Designing a minibinder for a DUF192 protein

The target is a DUF192 domain-containing protein from Actinomycetota.

Target sequence: MPWLLLEEKVLSSIEIGSNKSFVGQSIHSEGESEETQLVMSTKLIHTFGKVESMDFVFLDESFKILEIKTLAPSRIRFSPLKTKSIVKTNEGNALRWGVQADDILEIRS

Starting binder sequence: DEDEDFTEDKIIVISLAVKIASKMADYADNQDIDLDVEFDFSGYGPSVKEIIKQIAEFINGNEELKELFDEIIQ

Folding the sequences together gives this model.
């Protein structure tokens, strides 16, 4: 069971997304069982099919936070250049976790 | 086919719009261009033509991205 951490503090359980989805995110995500997901290798994010805003934490290859964005429904937004993975979660979670740019996250099994 | 809110046809259209945007993102990434752009489709119906038109208009409104897009389309 994977966990998302900042400096040994557990922030959340996290589902490692398949990232094999051809568009990164399903418009109807009825198969998703976890509030927080790691999405790999995406150049953009979108919120089609969502009724609430979502938090996105953009990570570089070292899992350092590049940028944190909250995206309203029915939007497409491009990822920062160095993005290698993205933590997608419900609106407000990034604030609740207390994370910010340049923090280095870790995923543990 | 008269449903405008996330019918099967509208889902296909939205998926196409996301794929087009993904191609633009790939091109910008390969050119080391940082796109700080957000498309807002909340005010548009699920018409394919309207979604593609709005994506094209946002691209045309960004001079740097427009130049790269024109090179790709050639």

Every structure and binding outcome here is a computed prediction, and none comes from an assay.

1. What do p.Ala25Met and p.Glu38Phe do to the starting binder? The modelled interface deteriorates sharply, so the starting design remains the current lead. Ala25, in the binder's first helix, rests against target Lys43 and Phe78, while Glu38, in the following loop, forms salt bridges with target Arg75 and Arg77. The mutant cannot be placed reliably. Phenylalanine cannot supply that charge pairing, a plausible cause, though methionine may contribute.

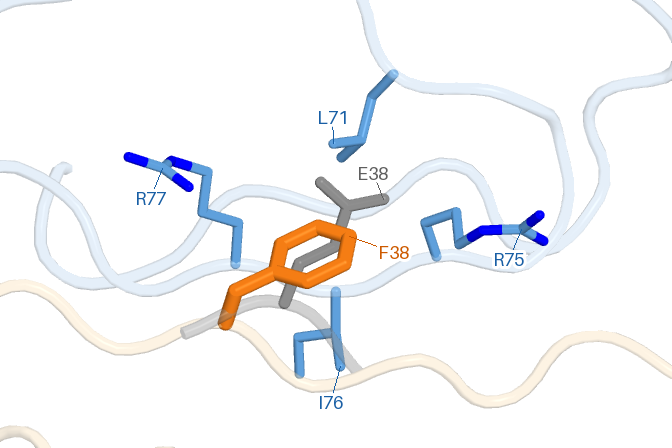
Binder edit p.Glu38Phe, old side chain in gray and new in orange, with target Leu71, Arg75, Ile76 and Arg77 in blue. These views use one predicted model apiece and draw its polar contacts as dashes; only those that persist from model to model count as bonds in the text.

2. How does the binder respond to p.Asp29Val and p.Asp40Trp? Predicted binding is essentially unchanged, and neither edit is kept. Val29 trades a salt bridge with target Lys43 for contact with target Leu81. Trp40 still lies against target Arg75 but cannot pair with its charge, and binder Pro46 now meets target Phe48. New nonpolar contact may offset the lost salt bridges.

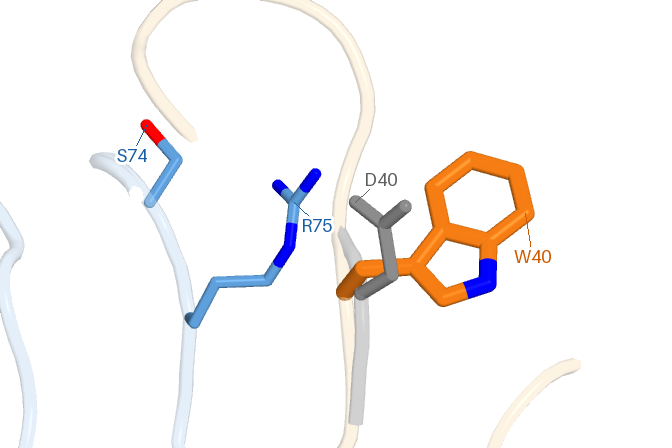
Binder edit p.Asp40Trp beside target Ser74 and Arg75.

3. What comes of pairing p.Asp3Tyr with p.Asp29Ile? This mutant is predicted to bind better and becomes the current lead. Binder position 3 has no stable contact before or after, and Ile29 stays against target Lys43 without aspartate's salt bridge. That bridge appears dispensable, but the contacts do not explain the gain.

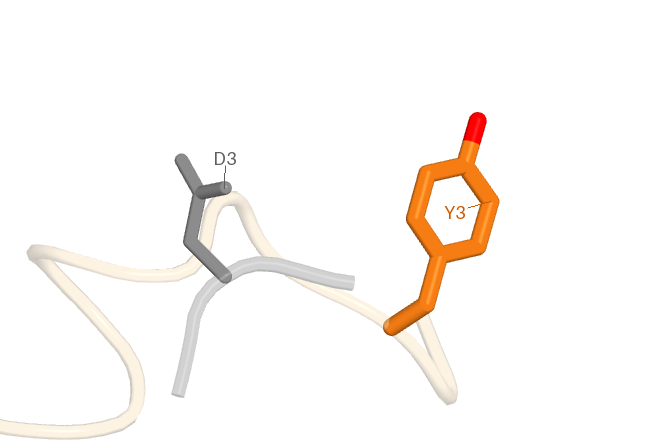
Binder edit p.Asp3Tyr, with the old binder overlaid on the new pose and no target residue near enough to draw.

4. Do p.Glu4Asp and p.Ile11Arg alter the prediction? The modelled interface improves, and both edits are carried forward. Locally they look unhelpful: Asp4 sits near the like charge of target Glu30, and Arg11 gives up isoleucine's contact with target Ile27. However, binder Asp1 gains a salt bridge to target Lys50, binder Glu2 forms a backbone hydrogen bond with target Gly49, and binder Val18 reaches target Ile27. The benefit may therefore be indirect.

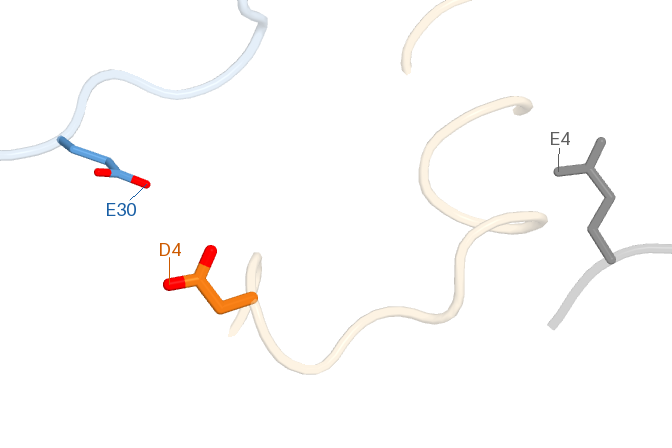
Binder edit p.Glu4Asp near target Glu30, with the old binder overlaid on the new pose.

5. What happens with p.Val37Gln and p.Pro46Glu? The mutant is less likely to bind, by the model, and is set aside. Gln37 keeps valine's backbone hydrogen bond and packing with target Phe78, and binder position 46 has no lasting contact either way. The binder's N-terminus loses its links to target Lys50 and Gly49. That loss, or a polar amide beside an aromatic ring, could be responsible.

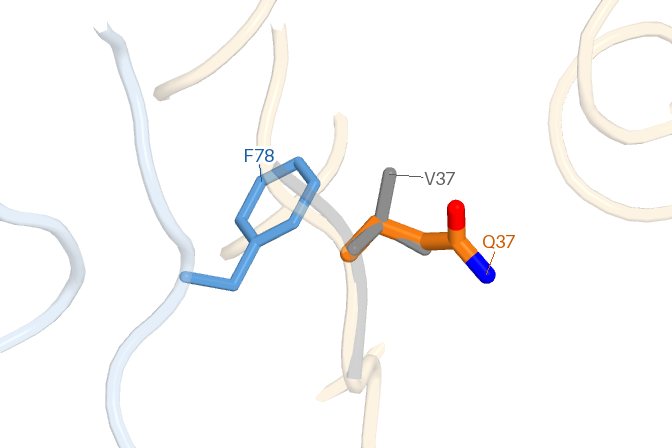
Binder edit p.Val37Gln next to target Phe78.

6. How do p.Arg11Leu and p.Ala21Val fare? They are expected to reduce affinity, so the current lead stands. Leu11 regains contact with target Ile27, Val21 adds target Leu44 to alanine's contacts with Ile76 and Phe78, and binder Ser15 meets target Val23. Yet the N-terminal links to target Lys50 and Gly49 disappear, and the extra hydrophobic contact apparently fails to compensate.

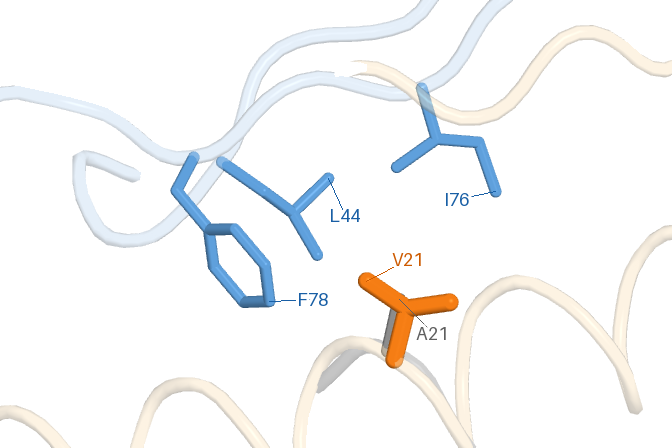
Binder edit p.Ala21Val among target Leu44, Ile76 and Phe78.

7. What if the binder's loop takes p.Asp36Leu and p.Phe41Leu? Predicted binding is far worse, and both edits are dropped. In the current lead, Asp36 pairs with target Arg77, while Phe41 lies against target Phe48 and Ile76 and bonds through its backbone to target Ser74. No dependable bound arrangement emerges for the mutant. Losing the charge, the aromatic ring or both may unseat the loop.

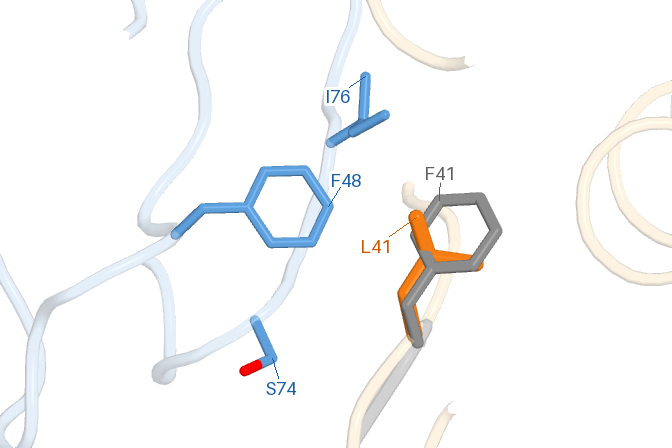
Binder edit p.Phe41Leu with target Phe48, Ser74 and Ile76.

8. Where do p.Tyr3Glu and p.Asp32Gly leave the design? It is inferior by the score, and neither edit stays. In the current lead, Tyr3 now rests on target Ile27 and His28. Glu3 finds no steady partner, and the neighbouring binder residues release target Gly49, Lys50 and Val51. Binder position 32 only grazes target Leu81 either way, so a loosened N-terminus seems the likelier cause.

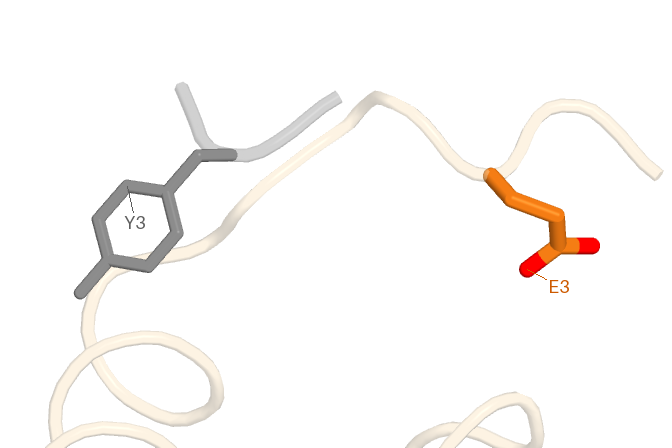
Binder edit p.Tyr3Glu, with the old binder superimposed on the new pose and no target residue within drawing range.

9. What is the effect of p.Tyr3Val with p.Asp26Tyr? The modelled interface deteriorates greatly, leaving the current lead in place. Val3 loses tyrosine's contacts with target Ile27 and His28, and the N-terminus again lets go of target Gly49, Lys50 and Val51. Tyr26 still touches target Lys43 but lacks aspartate's salt bridge, which may compound the damage.

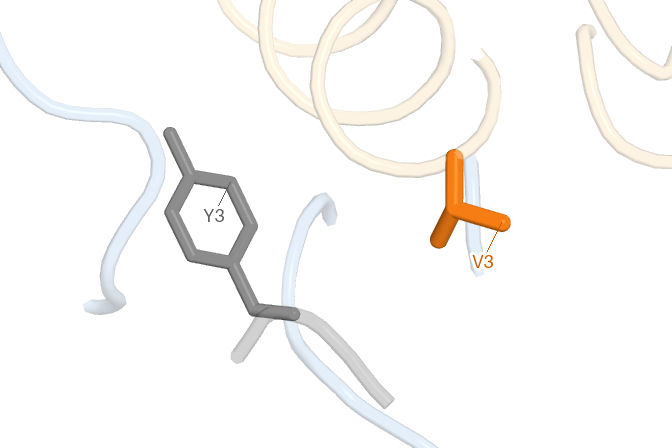
Binder edit p.Tyr3Val, with the old binder laid over the new pose and no target residue close enough to show.

10. How does the model treat p.Val37Tyr and p.Phe41His? It finds the mutant far less likely to bind, so the pair is discarded. Binder Val37 had fitted against target Phe78, and binder Phe41 against target Phe48 and Ile76, but the mutant's placement is uncertain. Tyrosine may be too bulky, or histidine too polar for its hydrophobic neighbours.

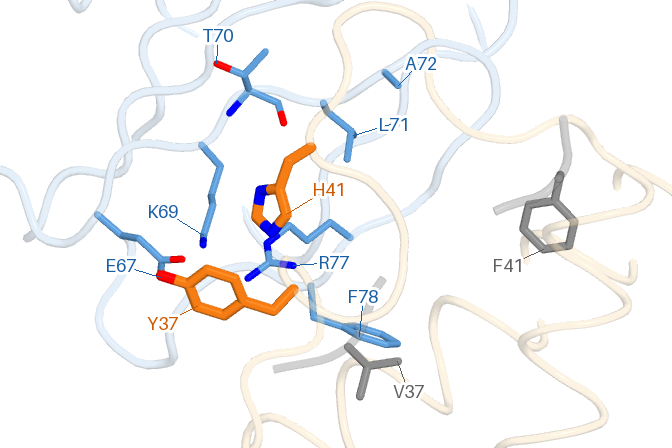
Binder edits p.Phe41His and p.Val37Tyr, overlaid on the earlier pose, with target residues including Lys69, Leu71, Arg77 and Phe78.

11. What follows from p.Glu38Trp and p.Phe41Met? They are expected to reduce affinity severely and are not adopted. The model finds no convincing way to seat this mutant. Tryptophan removes the charge that paired with target Arg75 and Arg77, and methionine replaces the ring beside target Phe48 and Ile76 with a flexible chain. Either loss could matter.

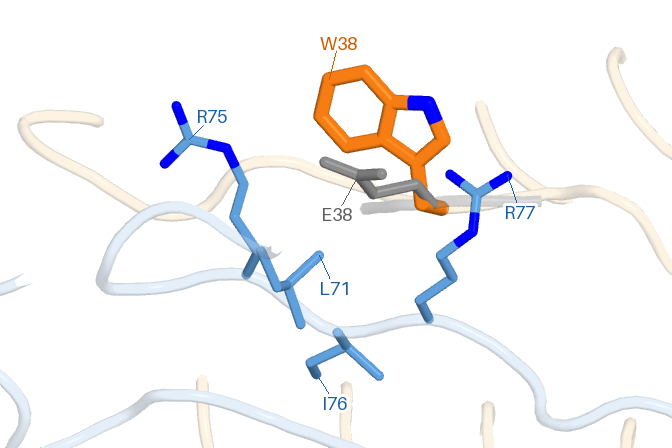
Binder edit p.Glu38Trp alongside target Leu71, Arg75, Ile76 and Arg77.

12. Does combining p.Glu2Lys and p.Leu35Val make a difference? The mutant is predicted to bind worse, and the current lead holds. Lys2 keeps contact with target Val51 but loses the backbone hydrogen bond to target Gly49. The shorter Val35 still reaches target Phe78, although binder Ala21 no longer does. The cost may arise at either site.

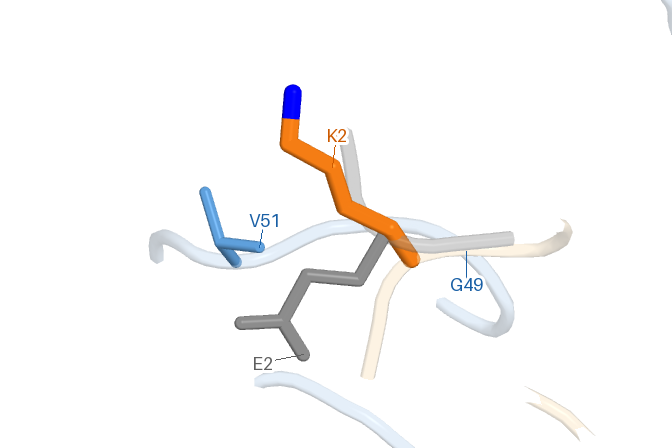
Binder edit p.Glu2Lys by target Gly49 and Val51.

13. What do p.Tyr3Leu and p.Ala25Leu bring about? They are expected to enhance affinity, and this mutant becomes the current lead. The binder shifts: Leu3 lacks tyrosine's contacts with target Ile27 and His28, and the N-terminus leaves target Gly49, Lys50 and Val51. Leu25 offers target Lys43 and Phe78 a larger nonpolar side chain than alanine did. Binder Asp34 meets target Pro80 and hydrogen-bonds to the backbone of target Leu81, while binder Lys49 settles on target Phe48. These gains seem to outweigh the N-terminal losses, though neither edit can be credited alone.

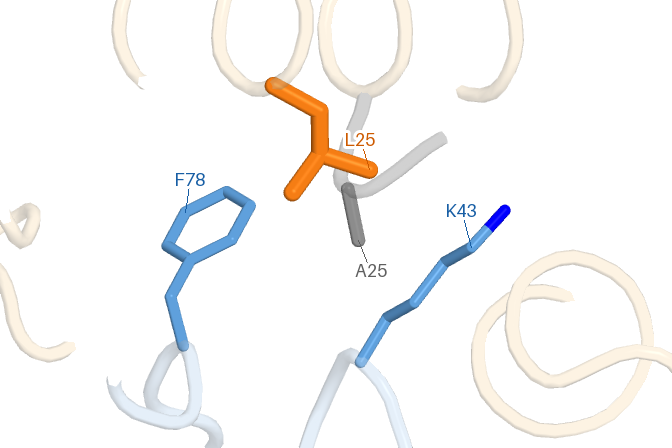
Binder edit p.Ala25Leu with target Lys43 and Phe78.

14. How does p.Leu25Ala play out alongside p.Ser42Pro? The result is far inferior by the score, so Leu25 and Ser42 stay. Ala25 still touches target Lys43 and Phe78, but Pro42 loses serine's faint contact with target Pro73 and Ser74. The binder moves, bringing its first helix against target Phe48 and Ile76, while its Asp34 leaves target Pro80 and its Lys49 leaves target Phe48 and Ser74. Either the smaller side chain or proline's rigid backbone could drive this.

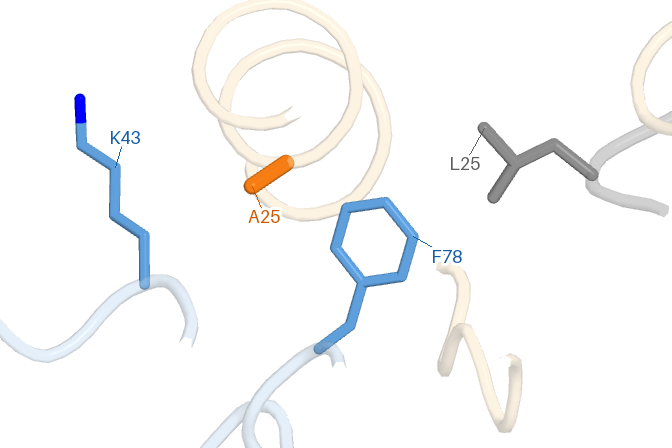
Binder edit p.Leu25Ala near target Lys43 and Phe78, with the old binder overlaid on the new pose.

15. What is predicted for p.Asp5Asn with p.Asp40Lys? The modelled interface deteriorates drastically, and neither edit is retained. Binder Asp5 had no regular partner, whereas binder Asp40 paired with target Arg75, and the mutant has no trustworthy pose. Since neutral tryptophan was tolerated at position 40 in an earlier pair, repulsion between lysine and arginine is a more plausible explanation than the missing salt bridge alone.

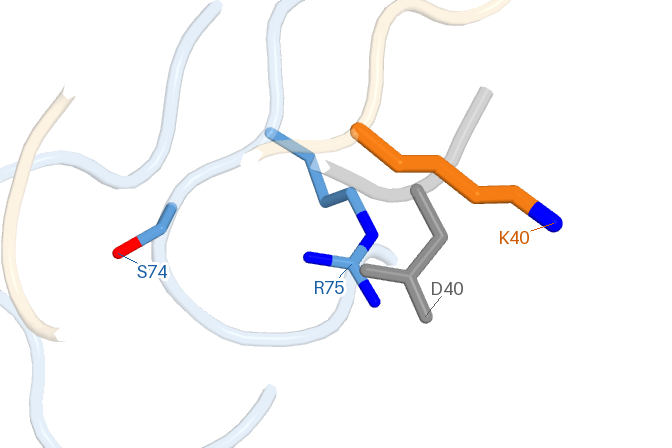
Binder edit p.Asp40Lys beside target Ser74 and Arg75.

16. What becomes of the binder with p.Ala28Leu and p.Val37Tyr? It is predicted to bind much worse, and the current lead is kept. Leu28 loses alanine's light touch on target Leu81, and Tyr37 only skims target Ile76, Arg77 and Phe78, where valine packed against Phe78. Binder Tyr27 and Ile73 reach target Leu81, but binder Leu25 and Asp34 lose their packing. As in mutant 10, tyrosine may fit poorly at position 37.

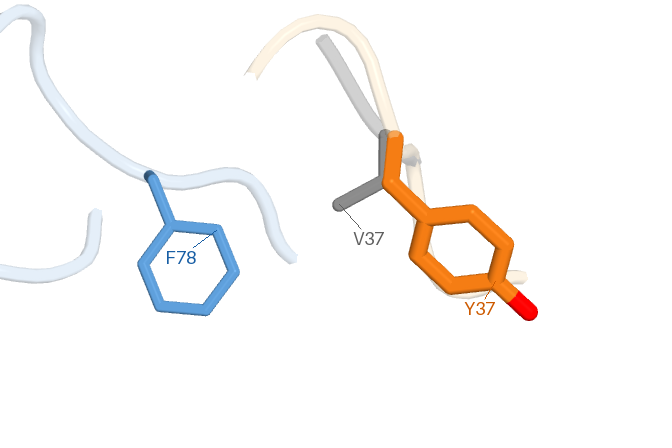
Binder edit p.Val37Tyr next to target Phe78.

17. How do p.Ala21Val and p.Val37Gln behave together? By the model, binding becomes much less likely, and both are rejected. Val21 loses alanine's marginal contact with target Phe78, and Gln37 merely brushes the strand where valine packed. The binder repositions, with its Glu57 on target His46 and its Phe69 and Asp70 at target Lys43, while its Asp34 leaves target Pro80 and Leu81. Both edits appeared in earlier losing pairs, so neither can be singled out.

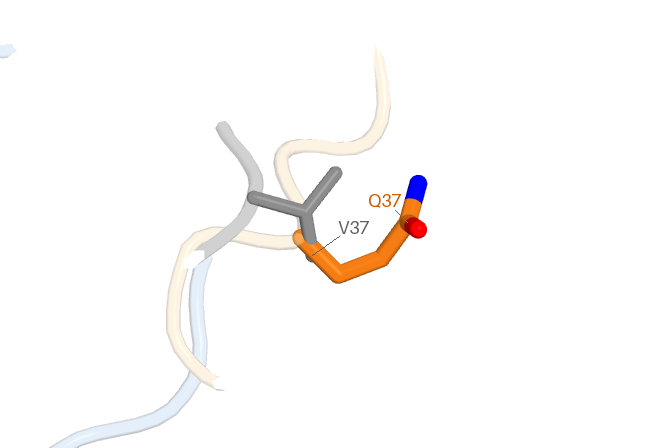
Binder edit p.Val37Gln, with the old binder superimposed on the new pose and no target residue near enough to include.

18. What about p.Phe6Tyr and p.Ile14Ala in the first helix? A large drop in affinity is expected, so the current lead is unchanged. Neither original residue steadily touches the target, yet the mutant cannot be positioned with confidence. The contacts do not explain this, although trimming Ile14 might weaken the binder's own fold.

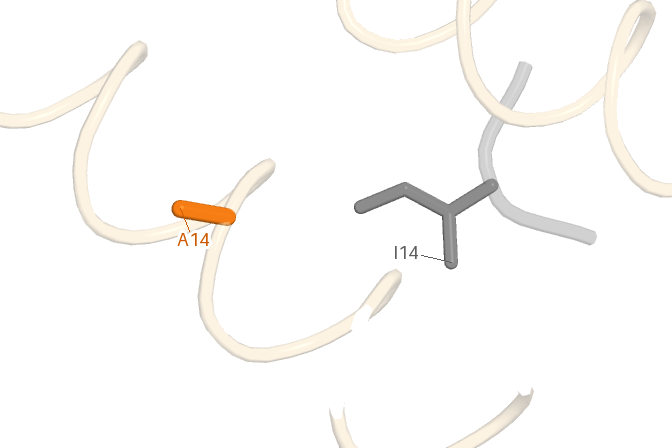
Binder edit p.Ile14Ala, with the mutant overlaid on the earlier pose and no target residue close enough to draw.

19. What results from p.Ile29Val and p.Leu35Glu? The mutant is far inferior by the score and is not taken forward. Val29 loses a glancing contact with target Leu81. Glu35 gains a backbone hydrogen bond with target Arg77, but abandons leucine's packing on target Phe78 and approaches the like charge of target Glu67. The binder shifts, and its Leu25 leaves target Lys43 and Phe78. An acid probably suits this site poorly.

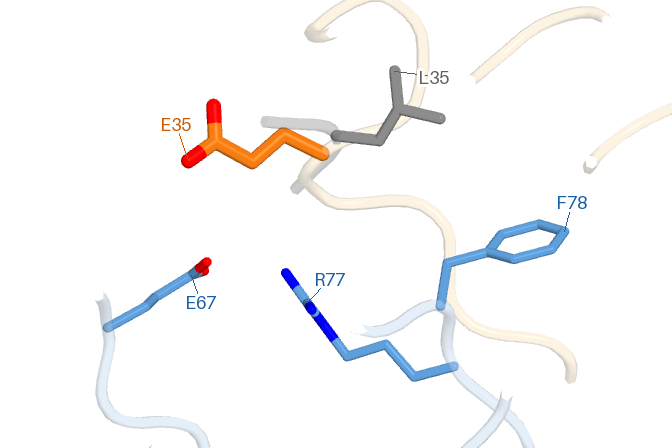
Binder edit p.Leu35Glu among target Glu67, Arg77 and Phe78.

The best design overall is mutant 13, which has a confidently modelled interface and is predicted to bind far better than the start. Its net edits are p.Asp3Leu, p.Glu4Asp, p.Ile11Arg, p.Ala25Leu and p.Asp29Ile.

Final binder sequence: DELDDFTEDKRIVISLAVKIASKMLDYAINQDIDLDVEFDFSGYGPSVKEIIKQIAEFINGNEELKELFDEIIQ

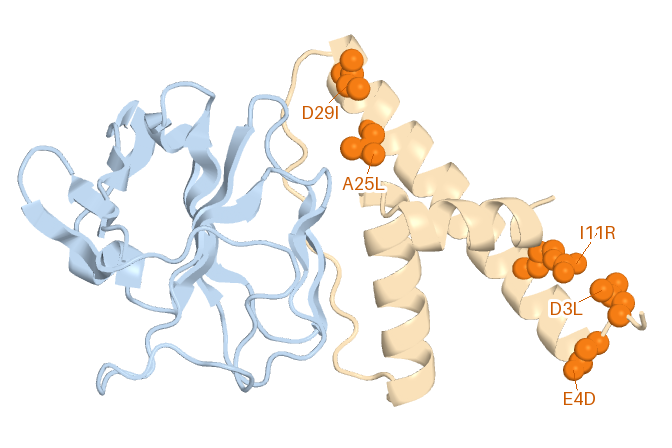
The final complex, with the target in pale blue, the binder in pale orange and side chains that differ from the start as orange spheres.

What does this target want from a binder? The predictions favor a loop that runs along the target strand from Ser74 to Phe78, alternating hydrophobic and acidic side chains. Binder Leu35, Val37 and Phe39 gather around target Phe78, joined by Met24 and Leu25 from the binder's first helix, while binder Phe41 covers target Phe48 and Ile76. Backbone hydrogen bonds join binder Phe39 to target Ile76 and binder Phe41 to target Ser74.

The intervening acids match the target's basic patch: binder Asp36 pairs with target Lys69 and Arg77, binder Glu38 with target Arg75 and Arg77, and binder Asp40 with target Arg75. Around this core, binder Asp34 engages target Pro80 and Leu81. The binder's second helix lays the aliphatic portions of Lys49, Ile52 and Lys53 on target Phe48 and its Ile59 on target Leu44, while its Asn60 hydrogen-bonds to the target backbone, though no edit tests these positions.

Because the edits come in pairs, lessons about single positions remain inferences. The predictions favor keeping leucine at binder positions 25 and 35, compact valine at 37, phenylalanine at 41 and acids at 36 and 38. They disfavor a positive charge at 40, an acid at 35 and bulky or polar replacements at 37. They also suggest caution with hydrophobic residues away from the interface, which may support the binder's fold.